The starting design is a nanobody that sits with its CDR3 along a strand and adjoining loop of a bacterial EthD family reductase, while its CDR2 reaches a nearby helix. Every structure and binding outcome here is computed rather than measured.

Target sequence: MMKVVFLVKRRGDLTVEEYRQYSTDVHAPMVTGLPGLRRYVVNYSLALDESQAPAYDGLVELWFESAEAFQSAMASDAGQAAVADQANFLDTGQTVMLVVDEVSLLG

Starting nanobody: EVQLVESGGGLVQPGGSLRLSCAASGRTLSNSDVGWYRQAPGKGRELVAGINGLFGLTGYADSVKGRFTISRDNAKNTLYLQMNSLRPEDTAVYYCAFYLTNRLNFFEVDPDYWGQGTLVTVSS

The predicted pose of the binder on its target:
Amino acid sequence: MMKVVFLVKRRGDLTVEEYRQYSTDVHAPMVTGLPGLRRYVVNYSLALDESQAPAYDGLVELWFESAEAFQSAMASDAGQAAVADQANFLDTGQTVMLVVDEVSLLG
Amino acid sequence: EVQLVESGGGLVQPGGSLRLSCAASGRTLSNSDVGWYRQAPGKGRELVAGINGLFGLTGYADSVKGRFTISRDNAKNTLYLQMNSLRPEDTAVYYCAFYLTNRLNFFEVDPDYWGQGTLVTVSS
């Protein structure tokens, strides 16, 4: 299992509500169609302190069968379309990507 | 601390070829966003070619597409730029660049580390 995490920053001309709606209703269906994708979770940031906006608008988690499955998905027509769509709602220069080793310690 | 050392620059005739190398130490190049920039006299630095660390995708400036090829050798921790069909307008100091954080489009942010540069002169 390979897990990829995105810390996302929305495009500067979008409200939080516009970002969430595009992410859920438009972008997510493109991602769910990726070959080898096993789990897909979108976490939307909450402001714990009403005086400060969160530094990032969300955290996206993707689980692929393997590194090979991830590379194949990214090379596919569906993968290319999903990557291209990111510019429609994300600040691609400020959005950070991580490959992580998930360790479950409770649950 | 990351250190980047470029080599392979020199004087070459138009239509010629050169291969630039960038030896990295302190951190591995694998899975990192990396690239080559160049700075012509009197001009700012411009991105020439890059490798996206997570996706492995390469990208090129329009002015060098089809002539330049970026690659890396993870075992040697070395980044390469193969430059073919060189033109006088390719004359510049070429810099290797390294990014600590992977981004969707790393070209939009400044690199964290630069090499010292290697001069390429294309002249008759």

Numbering runs sequentially along each chain rather than by an antibody scheme, and residues are the binder's unless identified as the target's. In CDR3, Asn102, Leu104 and Asn105 make backbone hydrogen bonds with the target. Leu104 also nestles among target Phe6, Gln86, Thr92, Thr95 and Met97, while Thr101 and Arg103 rest on target Val96. In CDR2, Leu54 and Phe55 cover a hydrophobic patch around target Met97. This design is our first baseline, and only a variant predicted to bind better replaces it.

Does p.Asn102Met/p.Asn105Thr make this nanobody a better binder? No, it is predicted to be a far worse one. The asparagines pair their backbones with target Met97 and Thr92, and the variant has no reliable placement. Threonine, branched close to the backbone, may strain that pairing, but either change could be responsible.

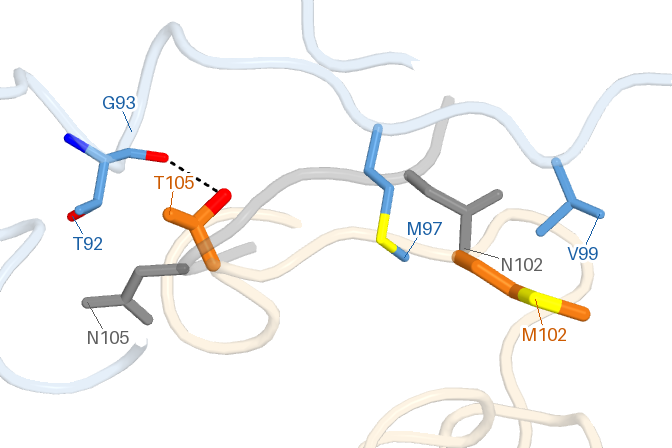
The p.Asn102Met/p.Asn105Thr changes, with old side chains gray, new ones orange, and target Thr92, Gly93, Met97 and Val99 blue. Throughout, dashed lines are the polar contacts of just the one model drawn; the description keeps to bonds found in a majority of the models.

Suppose someone swaps in p.Thr101Val/p.Asn105Ser. Is that an upgrade for binding? No, the prediction is more of a wash, and the baseline stays. Valine touches target Val96 as the similarly shaped threonine does. Ser105 keeps the backbone bond to target Thr92 and adds a hydrogen bond to that residue, but Arg103 loses its bond to the backbone of target Gln94, perhaps offsetting the gain.

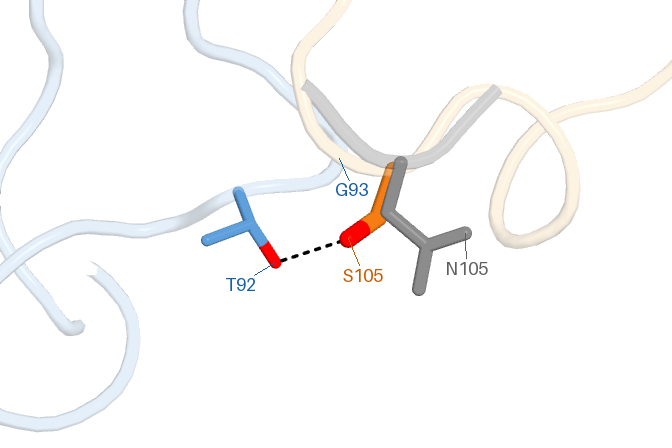
The p.Asn105Ser change beside target Thr92 and Gly93.

If we introduce p.Thr101Val/p.Val109Asp, should we expect the binder to improve? No, expect a steep decline, with no trustworthy pose. Since Val101 is tolerated in the previous variant, suspicion falls on position 109, where valine only grazes target Gly93 and Gln94. Aspartate may add unwelcome charge, as neighbouring Glu108 already lies near target Asp91.

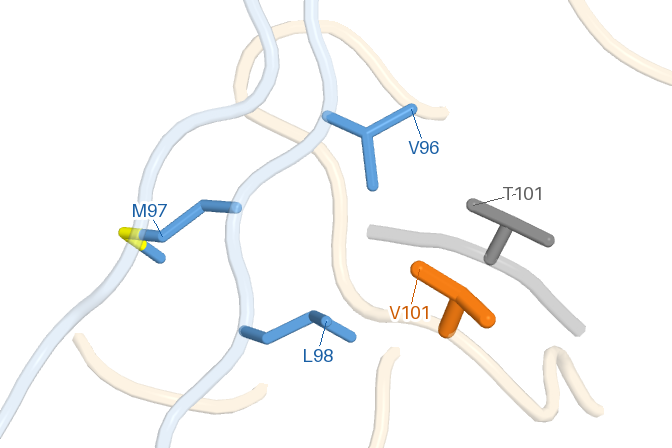
The p.Thr101Val change beside target Val96, Met97 and Leu98.

Were the binder to carry p.Phe55Ile/p.Asn105Ser, how would it fare relative to the baseline? It is predicted to do better, and both changes carry forward. The smaller Ile55 gives up target Phe70 but holds target Met74 and Met97. Ser105 again adds a bond to target Thr92 as Arg103 loses its bond to target Gln94. Isoleucine may fit the patch more comfortably, though the contacts alone do not explain the gain.

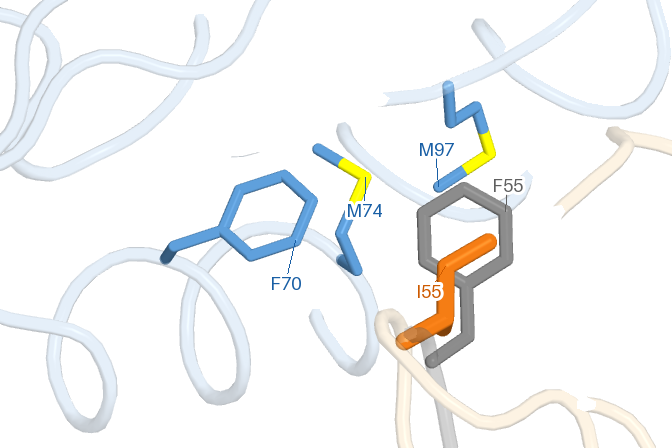
The p.Phe55Ile change with target Phe70, Met74 and Met97.

Does p.Leu104Pro/p.Ser105Arg make a better binder? No, a much worse one by prediction, with no dependable pose. Leu104 fills a niche by target Phe6 and bonds to the backbone of target Thr95, while Ser105 holds target Thr92. Proline lacks both leucine's reach and a backbone amide hydrogen, so it plausibly disrupts packing and pairing together.

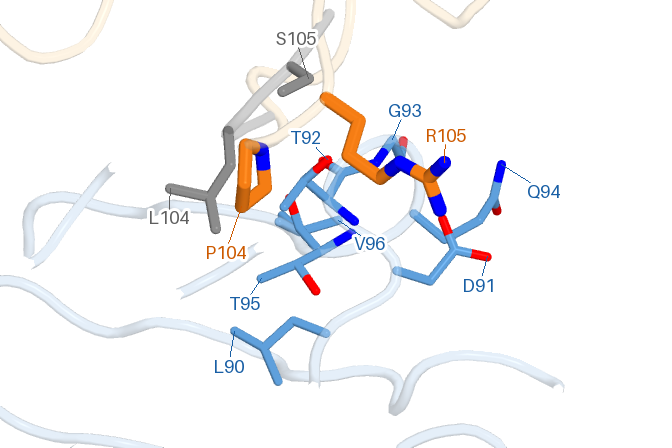
The p.Leu104Pro/p.Ser105Arg variant laid onto the baseline's pose, along target Leu90 to Val96.

Suppose we swap in p.Leu54Met/p.Arg103Tyr. Is that an upgrade? No, it is a large predicted downgrade. In the baseline, Leu54 lies against target Met97 and Val99, and Arg103 touches target Val96 while bonding to the backbone of target Gly93. The variant's placement is uncertain, but a rigid ring may be a poor substitute for arginine's flexible chain.

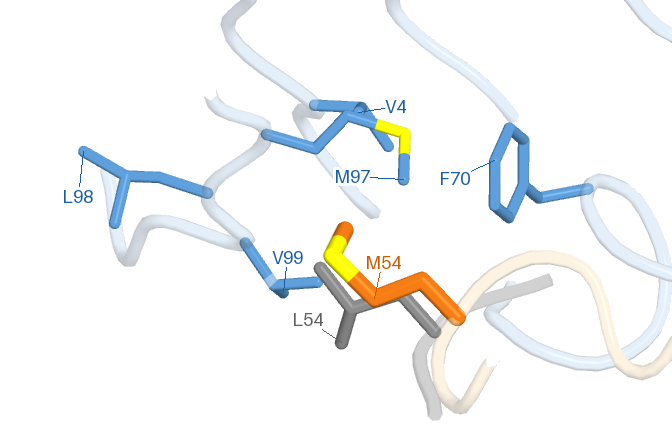
The p.Leu54Met change near target Phe70, Met97 and Val99.

If we introduce p.Thr101Val/p.Val109Asn, should the binder improve? Yes, improvement is expected, and this becomes the baseline. Val101 stays on target Val96, while Asn109 turns a glancing contact into hydrogen bonds with target Gln94 and the backbone of target Gly93. Glu108 gives up its own bond to that glycine, and Arg103 settles against target Gln94 and Thr95. Set beside the aspartate variant, this suggests that a neutral amide, able to donate hydrogen bonds, suits position 109.

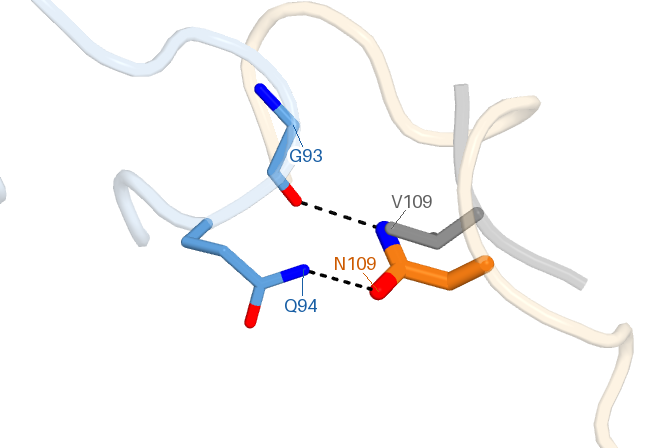
The p.Val109Asn change beside target Gly93 and Gln94.

Were the binder to carry p.Glu108Gly/p.Asn109Pro, how would it fare? Far worse than the baseline, the prediction says. Glycine removes the charge near target Asp91 but also the contact with target Gly93, and proline merely brushes the residues that Asn109 bonds to. Arg103 loses some packing and Ser105 its extra bond to target Thr92, suggesting that the loop loosens more widely.

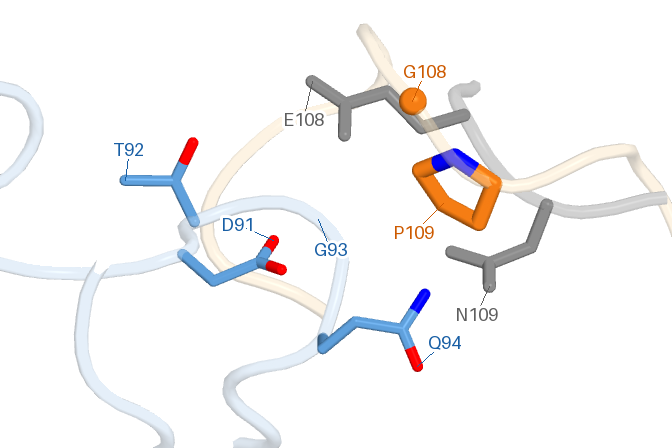
The p.Glu108Gly/p.Asn109Pro changes along target Asp91 to Gln94.

Does p.Leu54Tyr/p.Asn102Asp make a better binder? No, the computed result is far worse, and no clear pose emerges. Leu54 and Asn102 both meet target Met97, through packing and backbone pairing respectively. A bulky ring may crowd this greasy surface, and a charge could be costly to bury beside it.

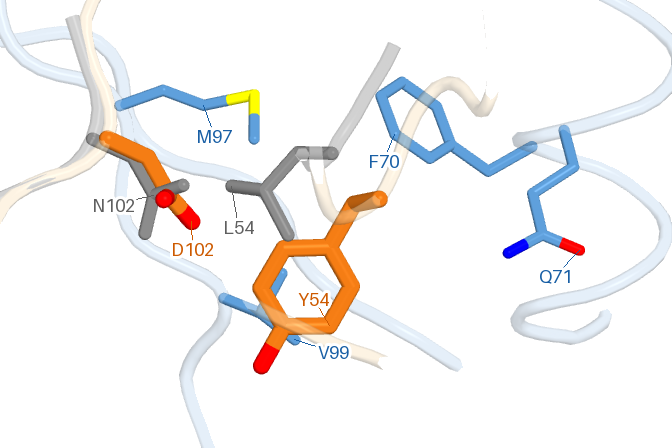
The p.Leu54Tyr/p.Asn102Asp changes with target Phe70, Gln71, Met97 and Val99.

Suppose someone swaps in p.Val101Glu/p.Arg103Leu. Is that an upgrade for binding? No, it models as a severe downgrade with no settled placement. Both original residues touch target Val96, and Arg103 extends over target Gln94 and Thr95. Glutamate probably suits the hydrophobic contact poorly, and leucine may be too short to replace arginine.

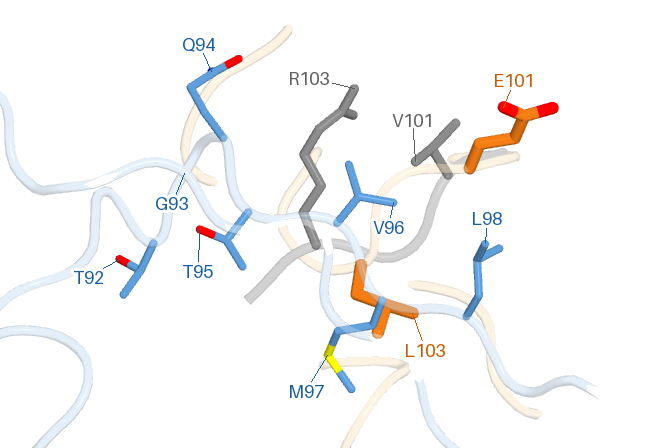
The p.Val101Glu/p.Arg103Leu variant laid onto the baseline's pose, along target Thr92 to Leu98.

If we introduce p.Asn102Leu/p.Ser105Glu, should we expect improvement? No, expect a large decline. Both positions keep their hydrogen bonds, Leu102 leans on target Met97, and Leu54 gains target Phe70. However, Ile55 leaves target Met97 and Arg103 leaves target Gln94 and Thr95. These shifts may contribute, but hardly explain so large a drop.

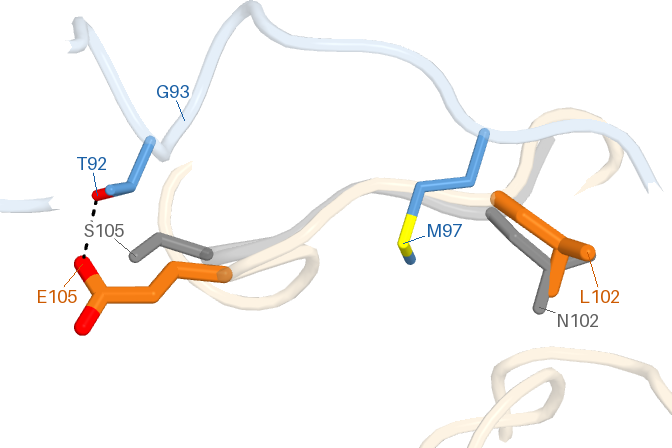
The p.Asn102Leu/p.Ser105Glu changes with target Thr92, Gly93 and Met97.

Were the binder to carry p.Ile55Phe/p.Glu108Tyr, how would it compare with the baseline? It is predicted to fare far worse and cannot be placed reliably. Ile55 contacts target Met74 and Met97, and Glu108 lies against target Gly93. Because the starting design accommodates Phe55, tyrosine's bulk at 108 is the likelier problem, though it is not tested alone.

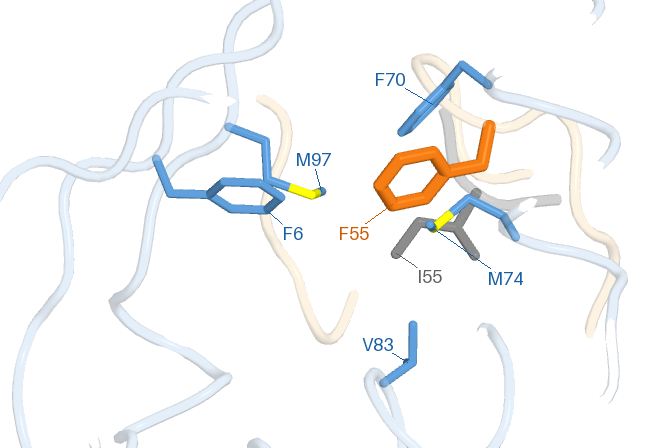
The p.Ile55Phe change among target Phe6, Phe70, Met74, Val83 and Met97.

Does p.Leu54Tyr/p.Asn102Pro make a better binder? No, a far worse one is predicted, without a convincing pose. Proline constrains the backbone just where Asn102 pairs with target Met97, and tyrosine may again be too large for Leu54's place against target Met97 and Val99.

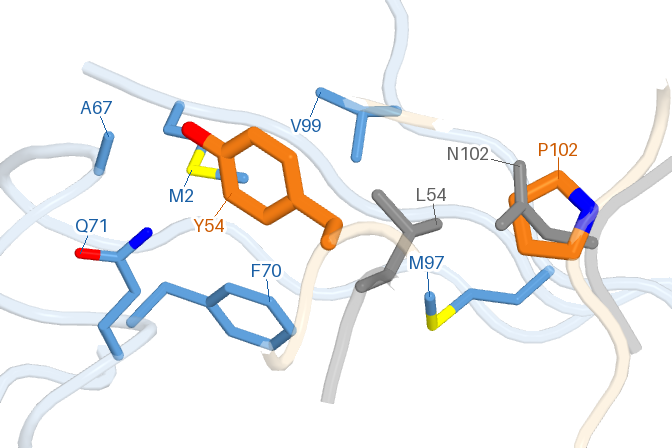
The p.Leu54Tyr/p.Asn102Pro changes near target Phe70, Gln71, Met97 and Val99.

Suppose we swap in p.Arg103Gly/p.Leu104Pro. Is that an upgrade? No, it is a major computed downgrade that leaves the pose unresolved. Glycine removes the side chain lying along target Gln94 to Val96, and proline probably compromises Leu104's packing and its backbone bonds with target Thr92 and Thr95.

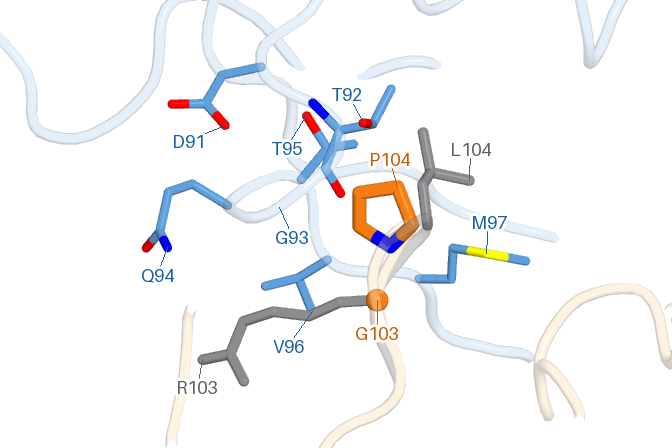
The p.Arg103Gly/p.Leu104Pro variant laid onto the baseline's pose, along target Asp91 to Met97.

If we introduce p.Asn102Ser/p.Leu104Tyr, should the binder improve? No, expect a sharp decline, with no credible placement. Serine could in principle keep Asn102's backbone bond to target Met97, so a reasonable guess is that tyrosine overfills leucine's niche by target Phe6 and Gln86.

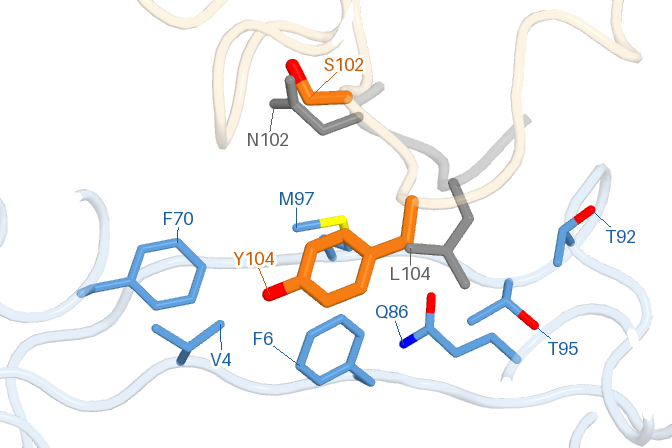
The p.Asn102Ser/p.Leu104Tyr variant laid onto the baseline's pose, near target Phe6, Gln86, Thr92, Thr95 and Met97.

Were the binder to carry p.Asn102Ile/p.Ser105Arg, how would it fare? Much worse than the baseline by prediction, with a pose too doubtful to read. The small polar originals pair with target Met97 and Thr92, and either branched isoleucine or long, charged arginine might disturb that close approach.

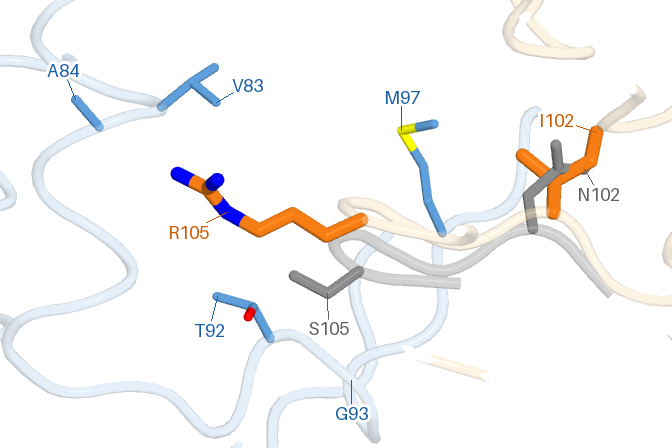
The p.Asn102Ile/p.Ser105Arg changes with target Val83, Ala84, Thr92, Gly93 and Met97.

Does p.Leu104Tyr/p.Ser105Thr make a better binder? No, it models as far worse and finds no definite position. Threonine retains a hydroxyl like the one serine offers target Thr92, which again casts suspicion on tyrosine in Leu104's niche. Yet Thr105 also appears in an earlier poor variant, so it may share the blame.

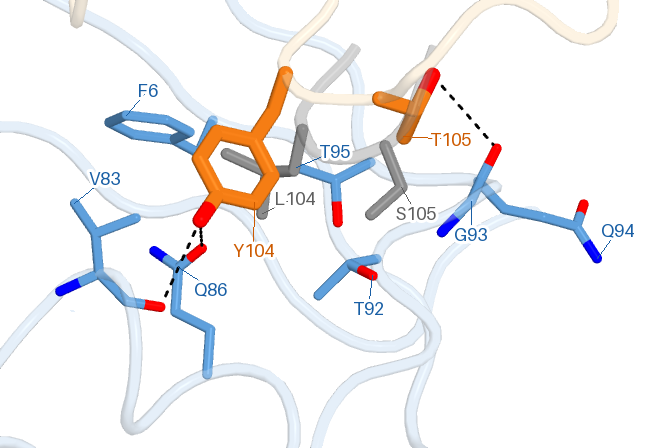
The p.Leu104Tyr/p.Ser105Thr changes near target Phe6, Gln86, Thr92 and Thr95.

Suppose someone swaps in p.Leu104Tyr/p.Ser105Tyr. Is that an upgrade for binding? No, a heavy downgrade is predicted, with no secure pose. Leucine and serine both fit closely against target Thr92, where adjacent aromatic rings probably demand too much room.

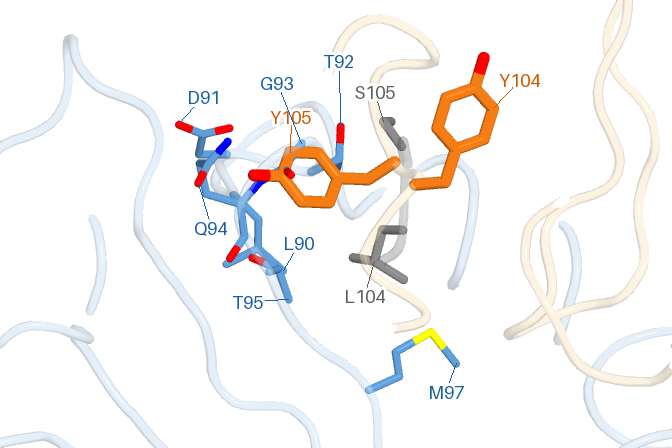
The p.Leu104Tyr/p.Ser105Tyr variant laid onto the baseline's pose, with target Leu90 to Thr95 and Met97.

If we introduce p.Asn31Tyr/p.Ser105Asp, should we expect the binder to improve? Yes, improvement is expected, and both changes are kept. In CDR1, Asn31 has no lasting contact, whereas Tyr31 rests on target Ala67 and hydrogen bonds to target Glu68. The backbone of Gly53 gains a bond to target Gln71, and Asp105 preserves serine's contacts with target Thr92. The added hold on the helix plausibly explains the gain, though neither change is isolated.

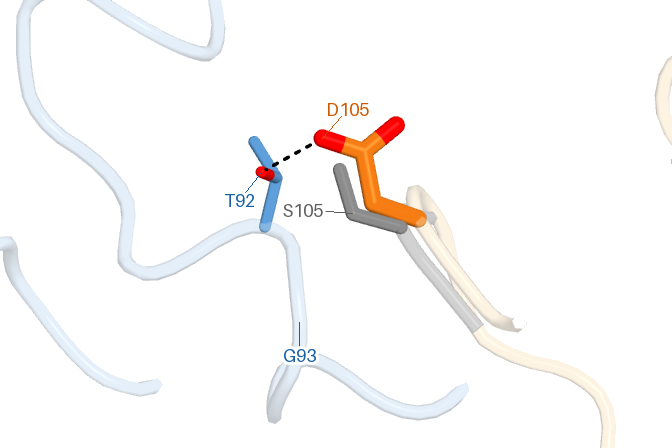
The p.Ser105Asp change beside target Thr92 and Gly93.

The best design overall carries p.Asn31Tyr/p.Phe55Ile/p.Thr101Val/p.Asn105Asp/p.Val109Asn. Its interface is confidently modelled, and it is predicted to bind far better than the start.

Final sequence: EVQLVESGGGLVQPGGSLRLSCAASGRTLSYSDVGWYRQAPGKGRELVAGINGLIGLTGYADSVKGRFTISRDNAKNTLYLQMNSLRPEDTAVYYCAFYLVNRLDFFENDPDYWGQGTLVTVSS

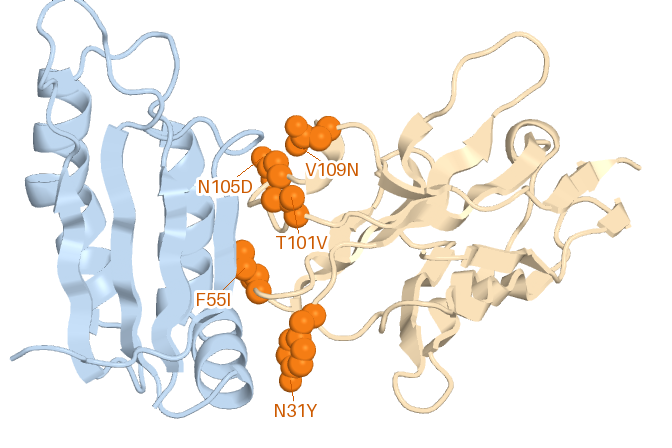
The whole final complex, with the target pale blue, the binder pale orange, and side chains that differ from the start as orange spheres.

Against this target, the predictions favor a CDR3 whose backbone pairs with target Thr92, Thr95 and Met97, with Leu104 filling the niche by target Phe6. Around that leucine, they favor valine or threonine at 101, asparagine at 102, arginine's long chain at 103, and a small polar residue such as serine or aspartate at 105. Farther along, they favor keeping Glu108 and placing a neutral hydrogen bond donor at 109. Outside CDR3, the preferred design has aliphatic Leu54 and Ile55 on the hydrophobic patch and Tyr31 reaching the helix.

The predictions disfavor variants with proline at 102, 104 or 109, glycine at 103 or 108, tyrosine at 54, 104 or 108, acids at 101 or 109, or long side chains at 105. Because the changes come in pairs, these preferences are inferences. The most consistent is to leave Asn102, Arg103 and Leu104 in place, since every variant that alters them is predicted to bind far worse.